The target is a transposase family protein from the Cardinium endosymbiont of Tipula unca.

Target sequence: MALTYKKLSKYPHSLRRLVGIELSQLNAILTSLTPIWSKHLRNSYDRPGRYYKHDLGSMVSLLLIYYRSYTTQEFVGYLFDLDKSNVCRIIKKLEPLLASRF

Starting nanobody, numbered sequentially: QVQLQESGGGLVQPGGSLRLSCAASGSNFRIYTMGWYRQAPGKQREQVATIYSAGQANYADSVKGRFTISRDNAKNTVYLQMNSLKPEDTAVYYCNAEPILRYLGGPDSWGQGTQVTVSS

In silico complex, binder last:
């Protein structure tokens, strides 16, 4: 079973250990980021056949686990059921939106 | 906290080039947006260029097309290639590390600076 924000949020103690911030902090980030991400998706020139199969909470969680764990994009992709190229794309799109905002 | 050490500054004639390096140690380099800032005598410190962990770069208008920021996450190093240097680029150049989230890494870290002088 793939990791998701929904599964992680059921266990706030484990979430903190994996992503490095509290669930409440993650939720505040998601509340602020959701309208920005929605606008980014509408204005994107990415290829039309490339959709994000995961919700924003799961993608932010993936990014934070990657940064915290000293692991590979392939490994976090395994955890979230994504190939390395999709993990790379998620990180490249989300990092600029997160940086300087929180 | 991450510790930063700049190198590569010096004296160069107008139109010349320099490459600055900044070595980072003491923390997870991956969580930082890296940047170069500069301060000329009597002026405020200004952003020159920044680069995200994934490699996307941003530049001040005054240096676009002339300066290139890059990073090597395996070597924990960020670089600033400065081409077509002008006297107006004369300043102390500072390396900066800003965590992507303050919750992960605390406040910004700064290097000691390296002097760049562009003079005839």
């Amino acid at each position: 079973m793939a990791l998701t924000y929904k599964k992680l949020s059921k266990y706030p103690h484990s979430l903190r250990r994996l992503v490095g911030i509290e669930l409440s902090q993650l939720n505040a980030i998601l509340t602020s980021l959701t309208p920005i991400w929605s606008k980014h998706l509408r204005n994107s020139y990415d290829r039309p056949g490339r959709y994000y199969k995961h919700d924003l909470g799961s993608m932010v969680s993936l990014l934070l686990i990657y940064y915290r764990s000293y692991t590979t994009q392939e490994f976090v992709g395994y955890l979230f059921d994504l190939d390395k190229s999709n993990v790379c794309r998620i990180i490249k799109k989300l990092e600029p939106l997160l940086a300087s905002r929180f | 906290q991450v510790q930063l050490q700049e190198s590569g500054g010096g004296l160069v004639q107008p139109g010349g080039s320099l490459r600055l390096s900044c070595a980072a140690s003491g923390s997870n380099f991956r969580i930082y947006t890296m940047g170069w800032y500069r301060q000329a005598p009597g002026k405020q410190r200004e952003q020159v260029a920044t680069i995200y962990s994934a490699g996307q770069a941003n530049y001040a208008d005054s240096v676009k097309g002339r300066f290139t920021i890059s990073r090597d996450n395996a070597k924990n190093t960020v670089y600033l290639q400065m081409n077509s240097l002008k006297p107006e680029d004369t300043a102390v150049y500072y390396c900066n590390a800003e965590p992507i989230l303050r919750y992960l890494g605390g406040p910004d870290s700064w290097g000691q600076g390296t002097q760049v002088t562009v003079s005839s």

All structures and binding changes here are computed predictions, unconfirmed by measurement.

## Variant 1: Arg102

The starting nanobody is the first template. It receives proline in place of Arg102, a CDR3 residue that grazes the target's Phe102. Predicted affinity falls, so the template stands. The variant cannot be placed reliably on the target, perhaps because proline restricts the loop's backbone.

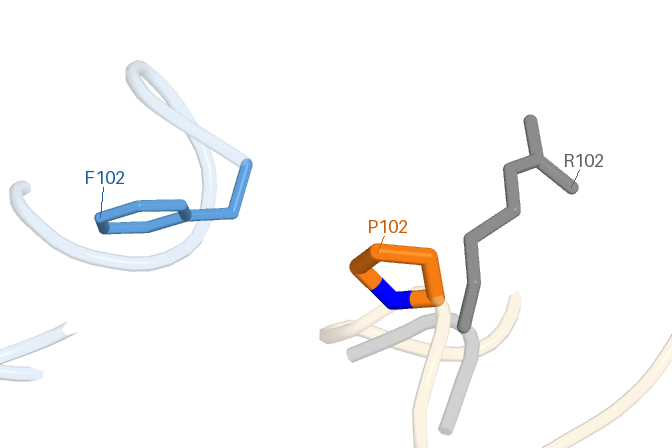
Proline (orange) in place of Arg102 (gray), with target Phe102 (blue). The close-ups each come from a single predicted structure, whose polar contacts are dashed; only those that persist from model to model count as bonds in the text.

## Variant 2: Glu98

Threonine goes in place of Glu98, a CDR3 residue with no lasting target contact. With this mutation, modelled binding comes out stronger, and the variant becomes the template. Thr98 makes no lasting contact either, and binder Ser53 and Leu104 lose interactions, so the contacts do not explain the gain.

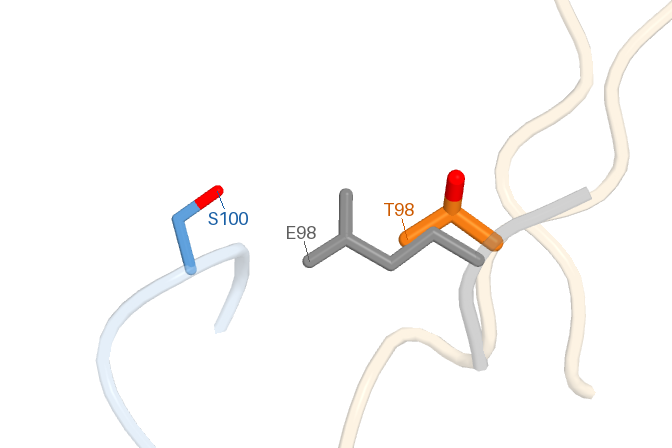
Threonine in place of Glu98, with target Ser100.

## Variant 3: Leu101

Next is arginine in place of Leu101, which lies in CDR3 against target Ile29, Leu98 and Phe102. The bottom line is much poorer predicted binding, and leucine stays. No dependable complex emerges; burying a charge in this nonpolar patch is probably costly.

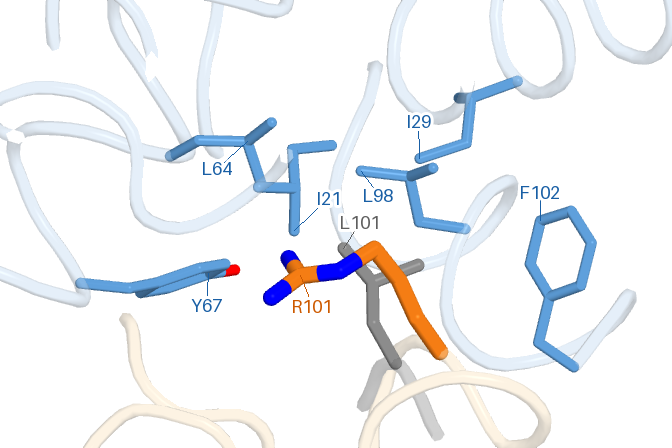
Arginine in place of Leu101, with target Ile29, Leu98 and Phe102.

## Variant 4: Ser53 and Arg102

This variant has alanine in place of Ser53 and lysine in place of Arg102. The CDR2 serine brushes target Tyr67 and Glu95, while the arginine now rests on target Phe102, their backbones hydrogen-bonded. Once both mutations are made, the binder is expected to grip more loosely, so neither is kept.

Ala53 packs against target Tyr67 and bonds through its backbone to Glu95. Lys102 keeps the backbone bond but loses the packing, and binder Ile31 and Ile100 also lose contacts, which may outweigh the gains.

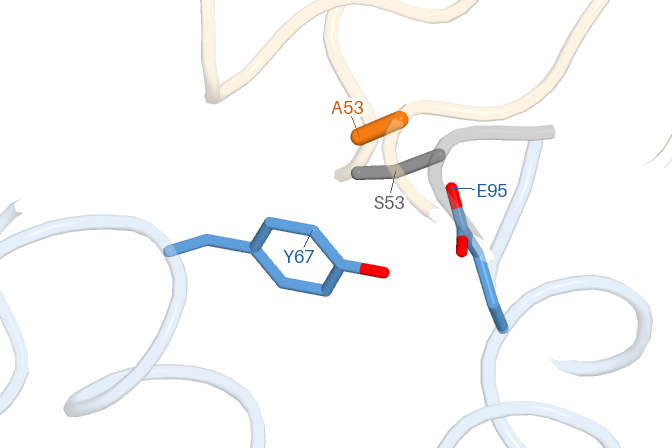
Alanine in place of Ser53, with target Tyr67 and Glu95.

## Variant 5: Gln56

In CDR2, Gln56 hydrogen-bonds to the backbone of target Lys92. Were the binder to take tyrosine in place of Gln56, the predicted result would be a large loss of binding, so glutamine stays. The ring lies against target Cys88 and Lys92 without that bond, suggesting that packing is a poor substitute for it.

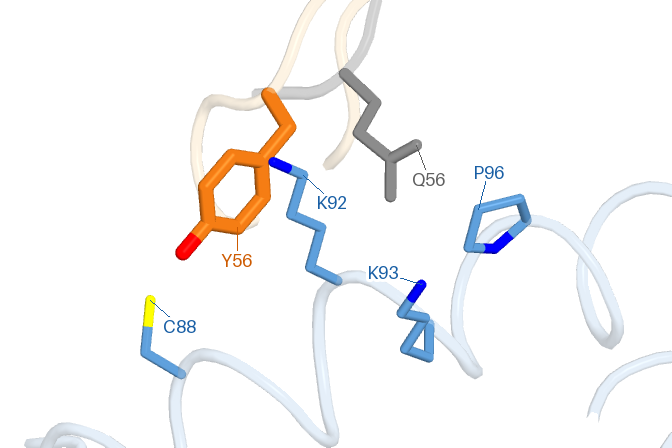
Tyrosine in place of Gln56, with target Cys88 and Lys92.

## Variant 6: Tyr52 and Leu101

Arginine in place of Tyr52 accompanies tyrosine in place of Leu101. Tyr52, in CDR2, covers target Glu95, Pro96 and Ala99, while Leu101 occupies its nonpolar patch. Predicted affinity drops sharply, and the pair is discarded. The binding geometry is uncertain, and either mutation could spoil a close fit.

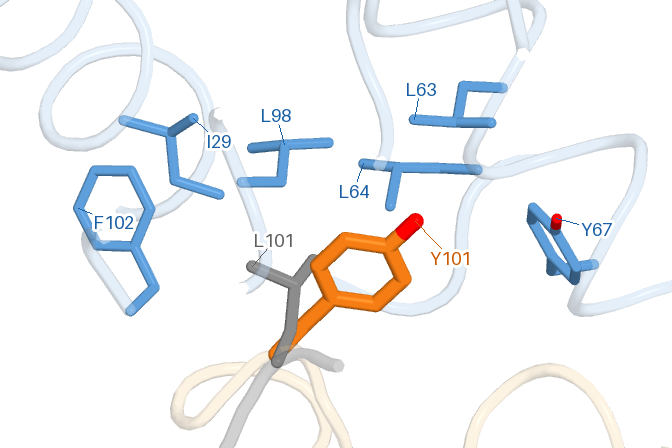
Tyrosine in place of Leu101, with target Ile29, Leu98 and Phe102.

## Variant 7: Gln56, Ile100 and Tyr103

Here tyrosine stands in place of Gln56, phenylalanine in place of Ile100 and leucine in place of Tyr103. Gln56 bonds to target Lys92; in CDR3, Ile100 touches target Tyr67, Glu95 and Ala99, and Tyr103 touches target Ile21, Gln25 and Ile29. With all three, computed binding comes out far weaker, and the template stands. No reliable structure results, though Tyr56, already harmful alone, may be explanation enough.

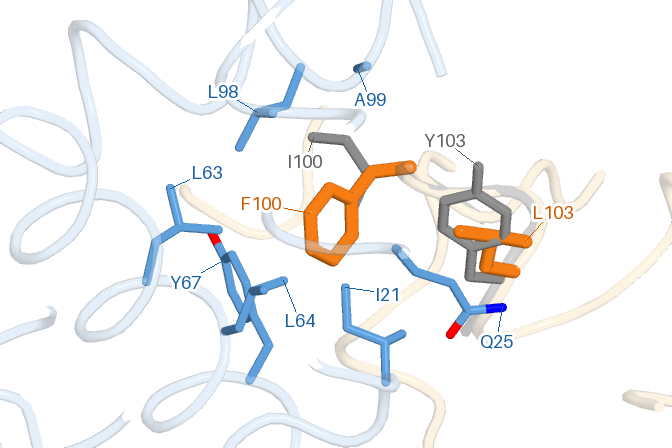
Phenylalanine in place of Ile100 and leucine in place of Tyr103, with target Ile21, Gln25, Tyr67 and Ala99.

## Variant 8: Ala54 and Tyr103

Serine in place of Ala54 is paired with valine in place of Tyr103. The CDR2 alanine touches target Ile91 and bonds through its backbone to Glu95; the tyrosine meets target Ile21, Gln25 and Ile29. On balance, predicted binding improves, and both mutations enter the template.

Ser54 rests on target Lys92 and adds a side-chain hydrogen bond to Glu95, which binder Gln56 now bonds as well. Val103 still reaches target Ile21 and Gln25. The richer polar network plausibly helps, but neither mutation is tested alone.

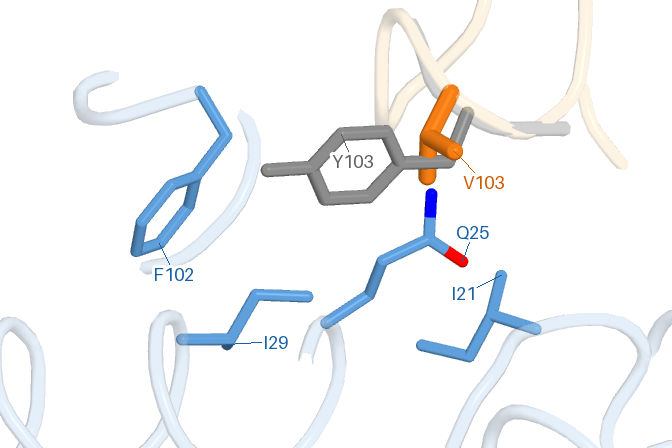
Valine in place of Tyr103, with target Ile21, Gln25 and Ile29.

## Variant 9: Tyr52 and Arg102

Arginine goes in place of Tyr52, which covers target Glu95, Pro96 and Ala99, and lysine in place of Arg102, which skims target Phe102. Once these are in, the modelled grip is far looser, and both are dropped. No convincing complex is found. Losing the ring's broad contact with the helix may matter, although the lysine could contribute.

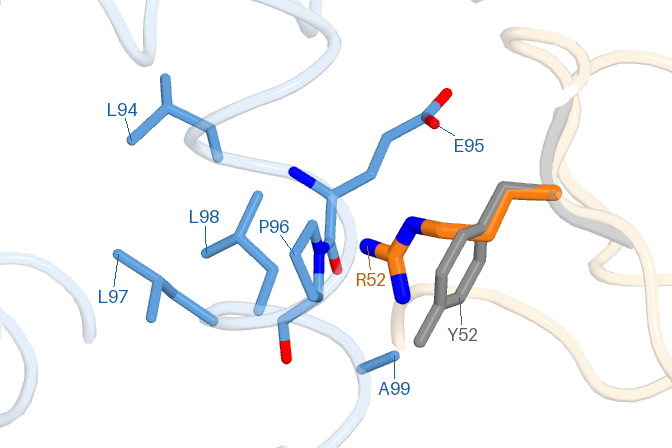
Arginine in place of Tyr52, overlaid on the earlier design's pose, with target Glu95, Pro96 and Ala99.

## Variant 10: Gln56

Binder Gln56 now packs against target Lys92 and hydrogen-bonds to both its backbone and Glu95. Were tryptophan put in place of Gln56, predicted binding would suffer greatly, so the template is unchanged. Tryptophan retains only the packing, and binder Tyr52, Leu101 and Val103 lose contacts. The bulky ring probably cannot reproduce the amide's bonding geometry.

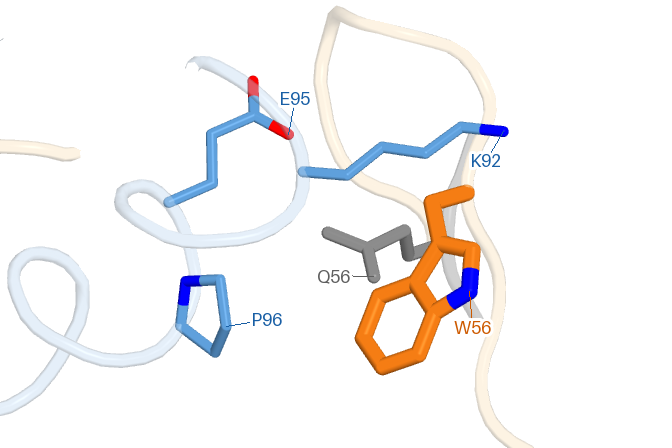
Tryptophan in place of Gln56, with target Lys92 and Glu95.

## Variant 11: Phe29 and Tyr52

The binder takes leucine in place of Phe29, a CDR1 residue grazing target Tyr70, and tryptophan in place of Tyr52, over target Glu95, Pro96 and Ala99. Predicted affinity falls steeply, and neither is retained. With no trustworthy structure, an oversized ring and a disturbed CDR1 both remain possible causes.

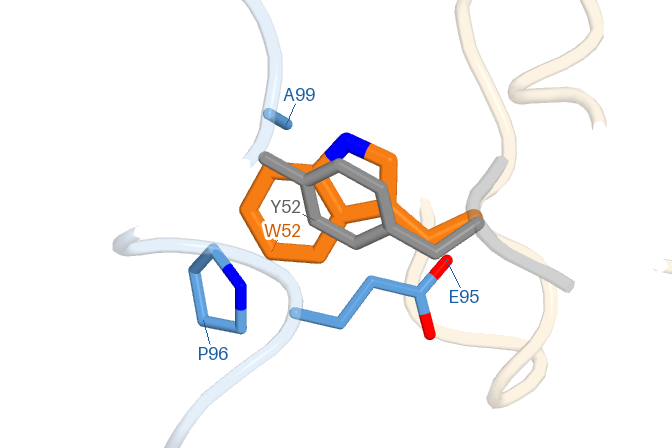
Tryptophan in place of Tyr52, with target Glu95, Pro96 and Ala99.

## Variant 12: Arg30

In CDR1, Arg30 bonds to the backbones of target Tyr66 and Thr71 and lies against Tyr66, Tyr67 and Tyr70. With lysine in place of Arg30, computed binding comes out weaker, so arginine stays. Lysine keeps those bonds and adds one to the backbone of target Ser69, but both it and binder Asn28 lose contact with target Tyr70. Arginine's flat guanidinium group may suit these aromatic rings better.

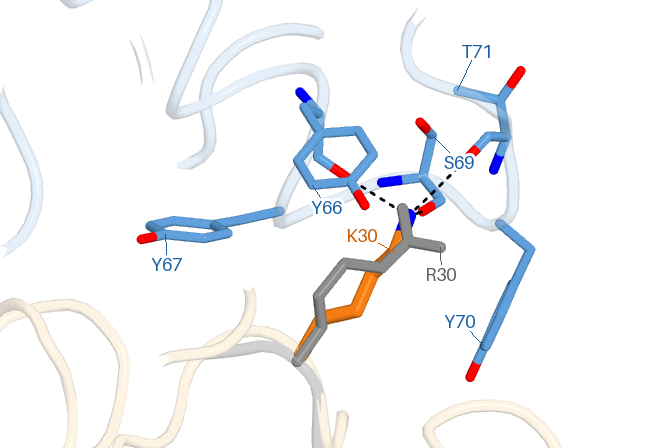
Lysine in place of Arg30, with target Tyr66, Tyr67, Ser69, Tyr70 and Thr71.

## Variant 13: Ile100

Proline goes in place of Ile100, which nestles among target Tyr67, Glu95, Leu98 and Ala99. The upshot is poorer predicted binding, and the template stands. Of those partners proline keeps only Tyr67. It seems too compact for the site, despite new contacts elsewhere.

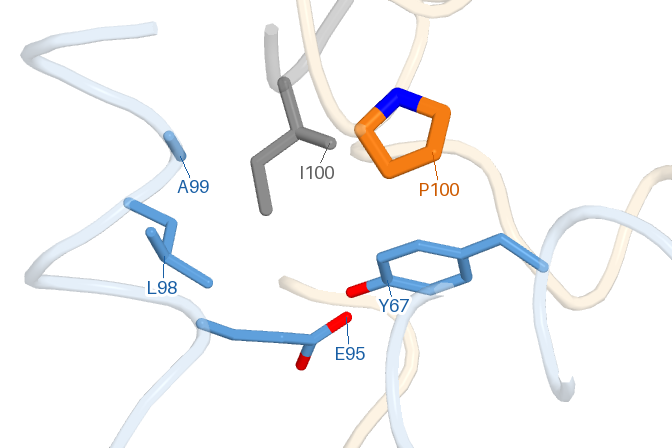
Proline in place of Ile100, with target Tyr67, Glu95, Leu98 and Ala99.

## Variant 14: Ile100 and Leu101

Tryptophan in place of Ile100 joins phenylalanine in place of Leu101. Together the old residues span target Ile29, Tyr67, Glu95, Leu98, Ala99 and Phe102. Once both rings are installed, the binder is expected to hold far more loosely, and the pair is rejected. Its placement is unresolved, but crowding is a plausible cause.

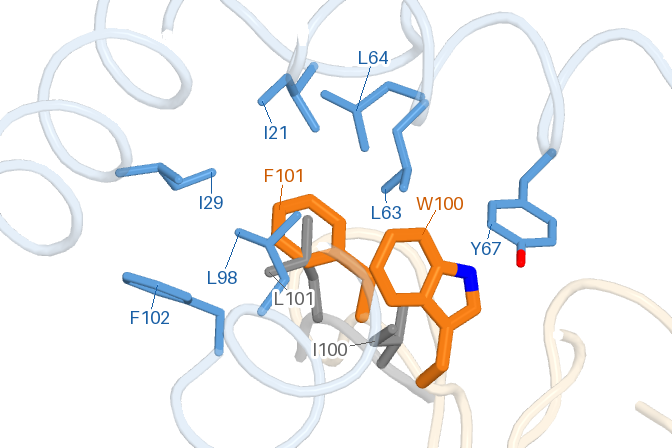
Tryptophan in place of Ile100 and phenylalanine in place of Leu101, with target Ile29, Tyr67, Leu98 and Phe102.

## Variant 15: Ser54 and Ile100

Leucine goes in place of Ser54, which touches target Lys92 and bonds to Glu95, and phenylalanine in place of Ile100, amid target Tyr67, Glu95, Leu98 and Ala99. Were both adopted, modelled binding would be far weaker, so neither is.

Phe100 keeps isoleucine's partners and adds target Leu63. Leu54 touches target Ile91, but neither it nor binder Gln56 bonds to target Glu95. The broken network is a likely cause, though the mutations are not separated.

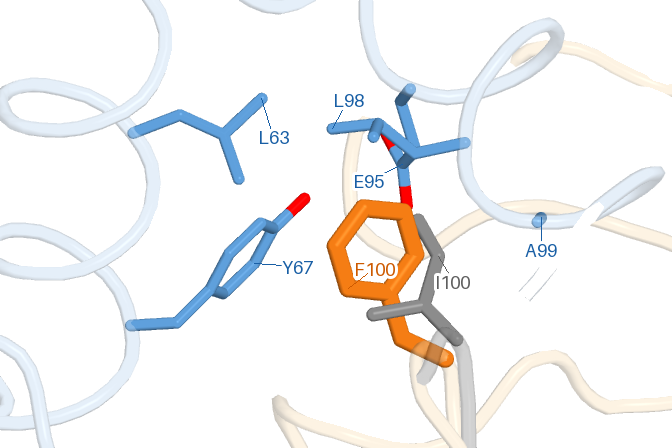
Phenylalanine in place of Ile100, with target Leu63, Tyr67, Glu95, Leu98 and Ala99.

## Variant 16: Arg30, Tyr52 and Arg102

This variant combines lysine in place of Arg30, alanine in place of Tyr52 and histidine in place of Arg102. The originals respectively meet the target's tyrosine cluster, its helix around Pro96 and, faintly, its Phe102. Predicted affinity is much lower, and all are discarded. No clear binding mode appears; Lys30 is unfavorable alone, and removing the ring may compound the loss.

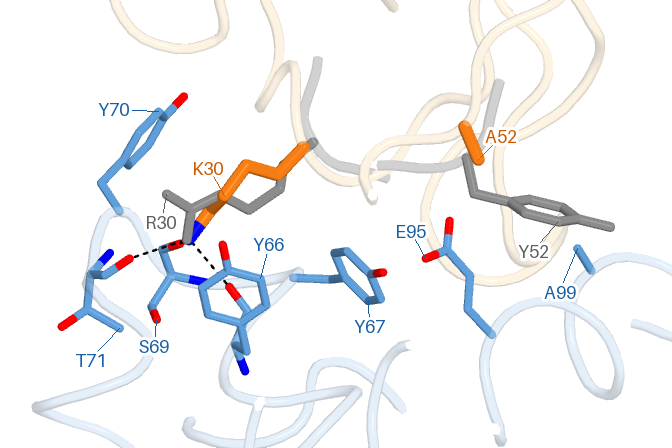
Lysine in place of Arg30 and alanine in place of Tyr52, with target Tyr66, Tyr67, Tyr70, Glu95 and Ala99.

## Variant 17: Gln56

Aspartate goes in place of Gln56, the hydrogen-bond partner of target Lys92 and Glu95. With it, modelled binding comes out far weaker, and glutamine remains. Asp56 forms a salt bridge with target Lys92 but loses glutamine's hydrogen bonds. A carboxylate cannot donate such bonds, and target Glu95 may repel it.

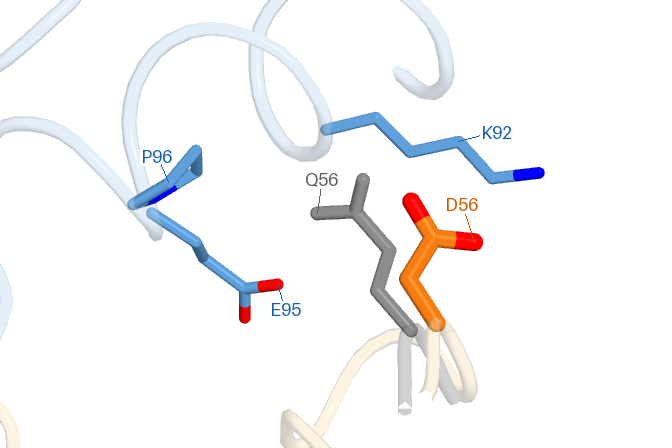
Aspartate in place of Gln56, with target Lys92 and Glu95.

## Variant 18: Thr33, Ile100 and Pro107

The mutations are isoleucine in place of Thr33 in CDR1, with leucine in place of Ile100 and glutamate in place of Pro107 in CDR3. Only Ile100 steadily touches the target, at Tyr67, Glu95, Leu98 and Ala99. The net result is improved predicted binding, and all three enter the template.

Leu100 keeps the same partners, Ile33 grazes target Ala99, and Glu107 makes no lasting contact. Binder Leu104 gains target Leu64, while binder Leu101 loses target Ile29. Subtle repacking may help, but no single mutation can be credited.

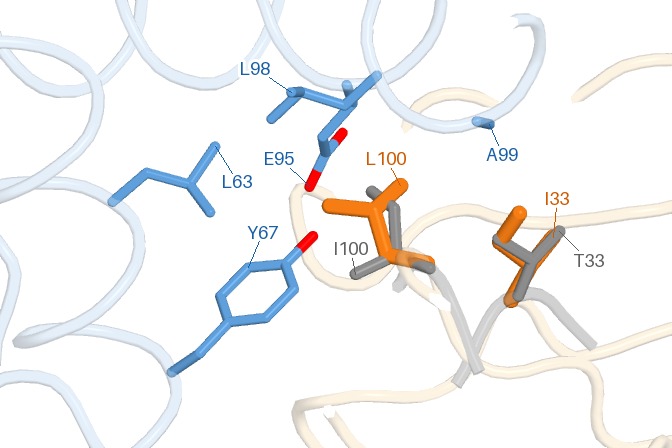
Leucine in place of Ile100 and isoleucine in place of Thr33, with target Tyr67, Glu95, Leu98 and Ala99.

## The resulting design

The best design carries Ile33, Ser54, Thr98, Leu100, Val103 and Glu107. It is predicted to bind far better than the starting nanobody, with moderate confidence in the modelled interface.

Final sequence: QVQLQESGGGLVQPGGSLRLSCAASGSNFRIYIMGWYRQAPGKQREQVATIYSSGQANYADSVKGRFTISRDNAKNTVYLQMNSLKPEDTAVYYCNATPLLRVLGGEDSWGQGTQVTVSS

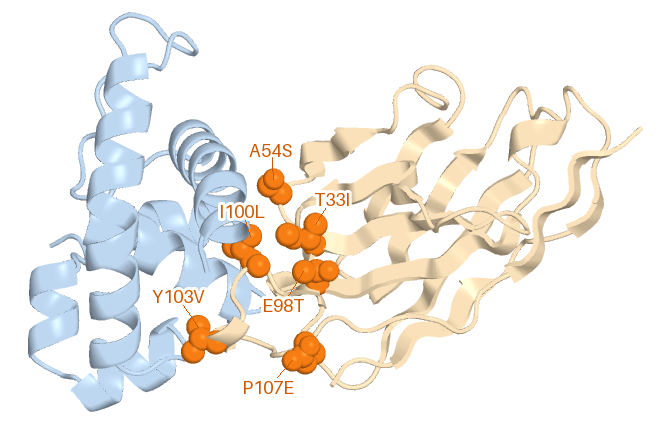
The final complex, with the target pale blue, the binder pale orange and mutated side chains as orange spheres.

The predictions favor a binder that offers hydrogen bonds to target Lys92 and Glu95, through a small hydroxyl side chain at position 54 and glutamine at 56. Aromatic or acidic replacements at 56 are strongly disfavored, even when a salt bridge forms. Against target Tyr66, Tyr67 and Tyr70, arginine is preferred to lysine at binder position 30. Binder Tyr52 appears worth keeping over target Glu95 and Pro96, although it is only ever changed alongside other residues.

In CDR3, the predictions favor branched aliphatic side chains: leucine or isoleucine at 100, leucine at 101 against target Leu98 and Phe102, and Leu104 against target Leu64, with valine sufficient at 103. They argue against arginine at binder position 101 and proline at 100 or 102. Aromatic rings at 100 and 101 also look unpromising, though that evidence comes only from combined mutations.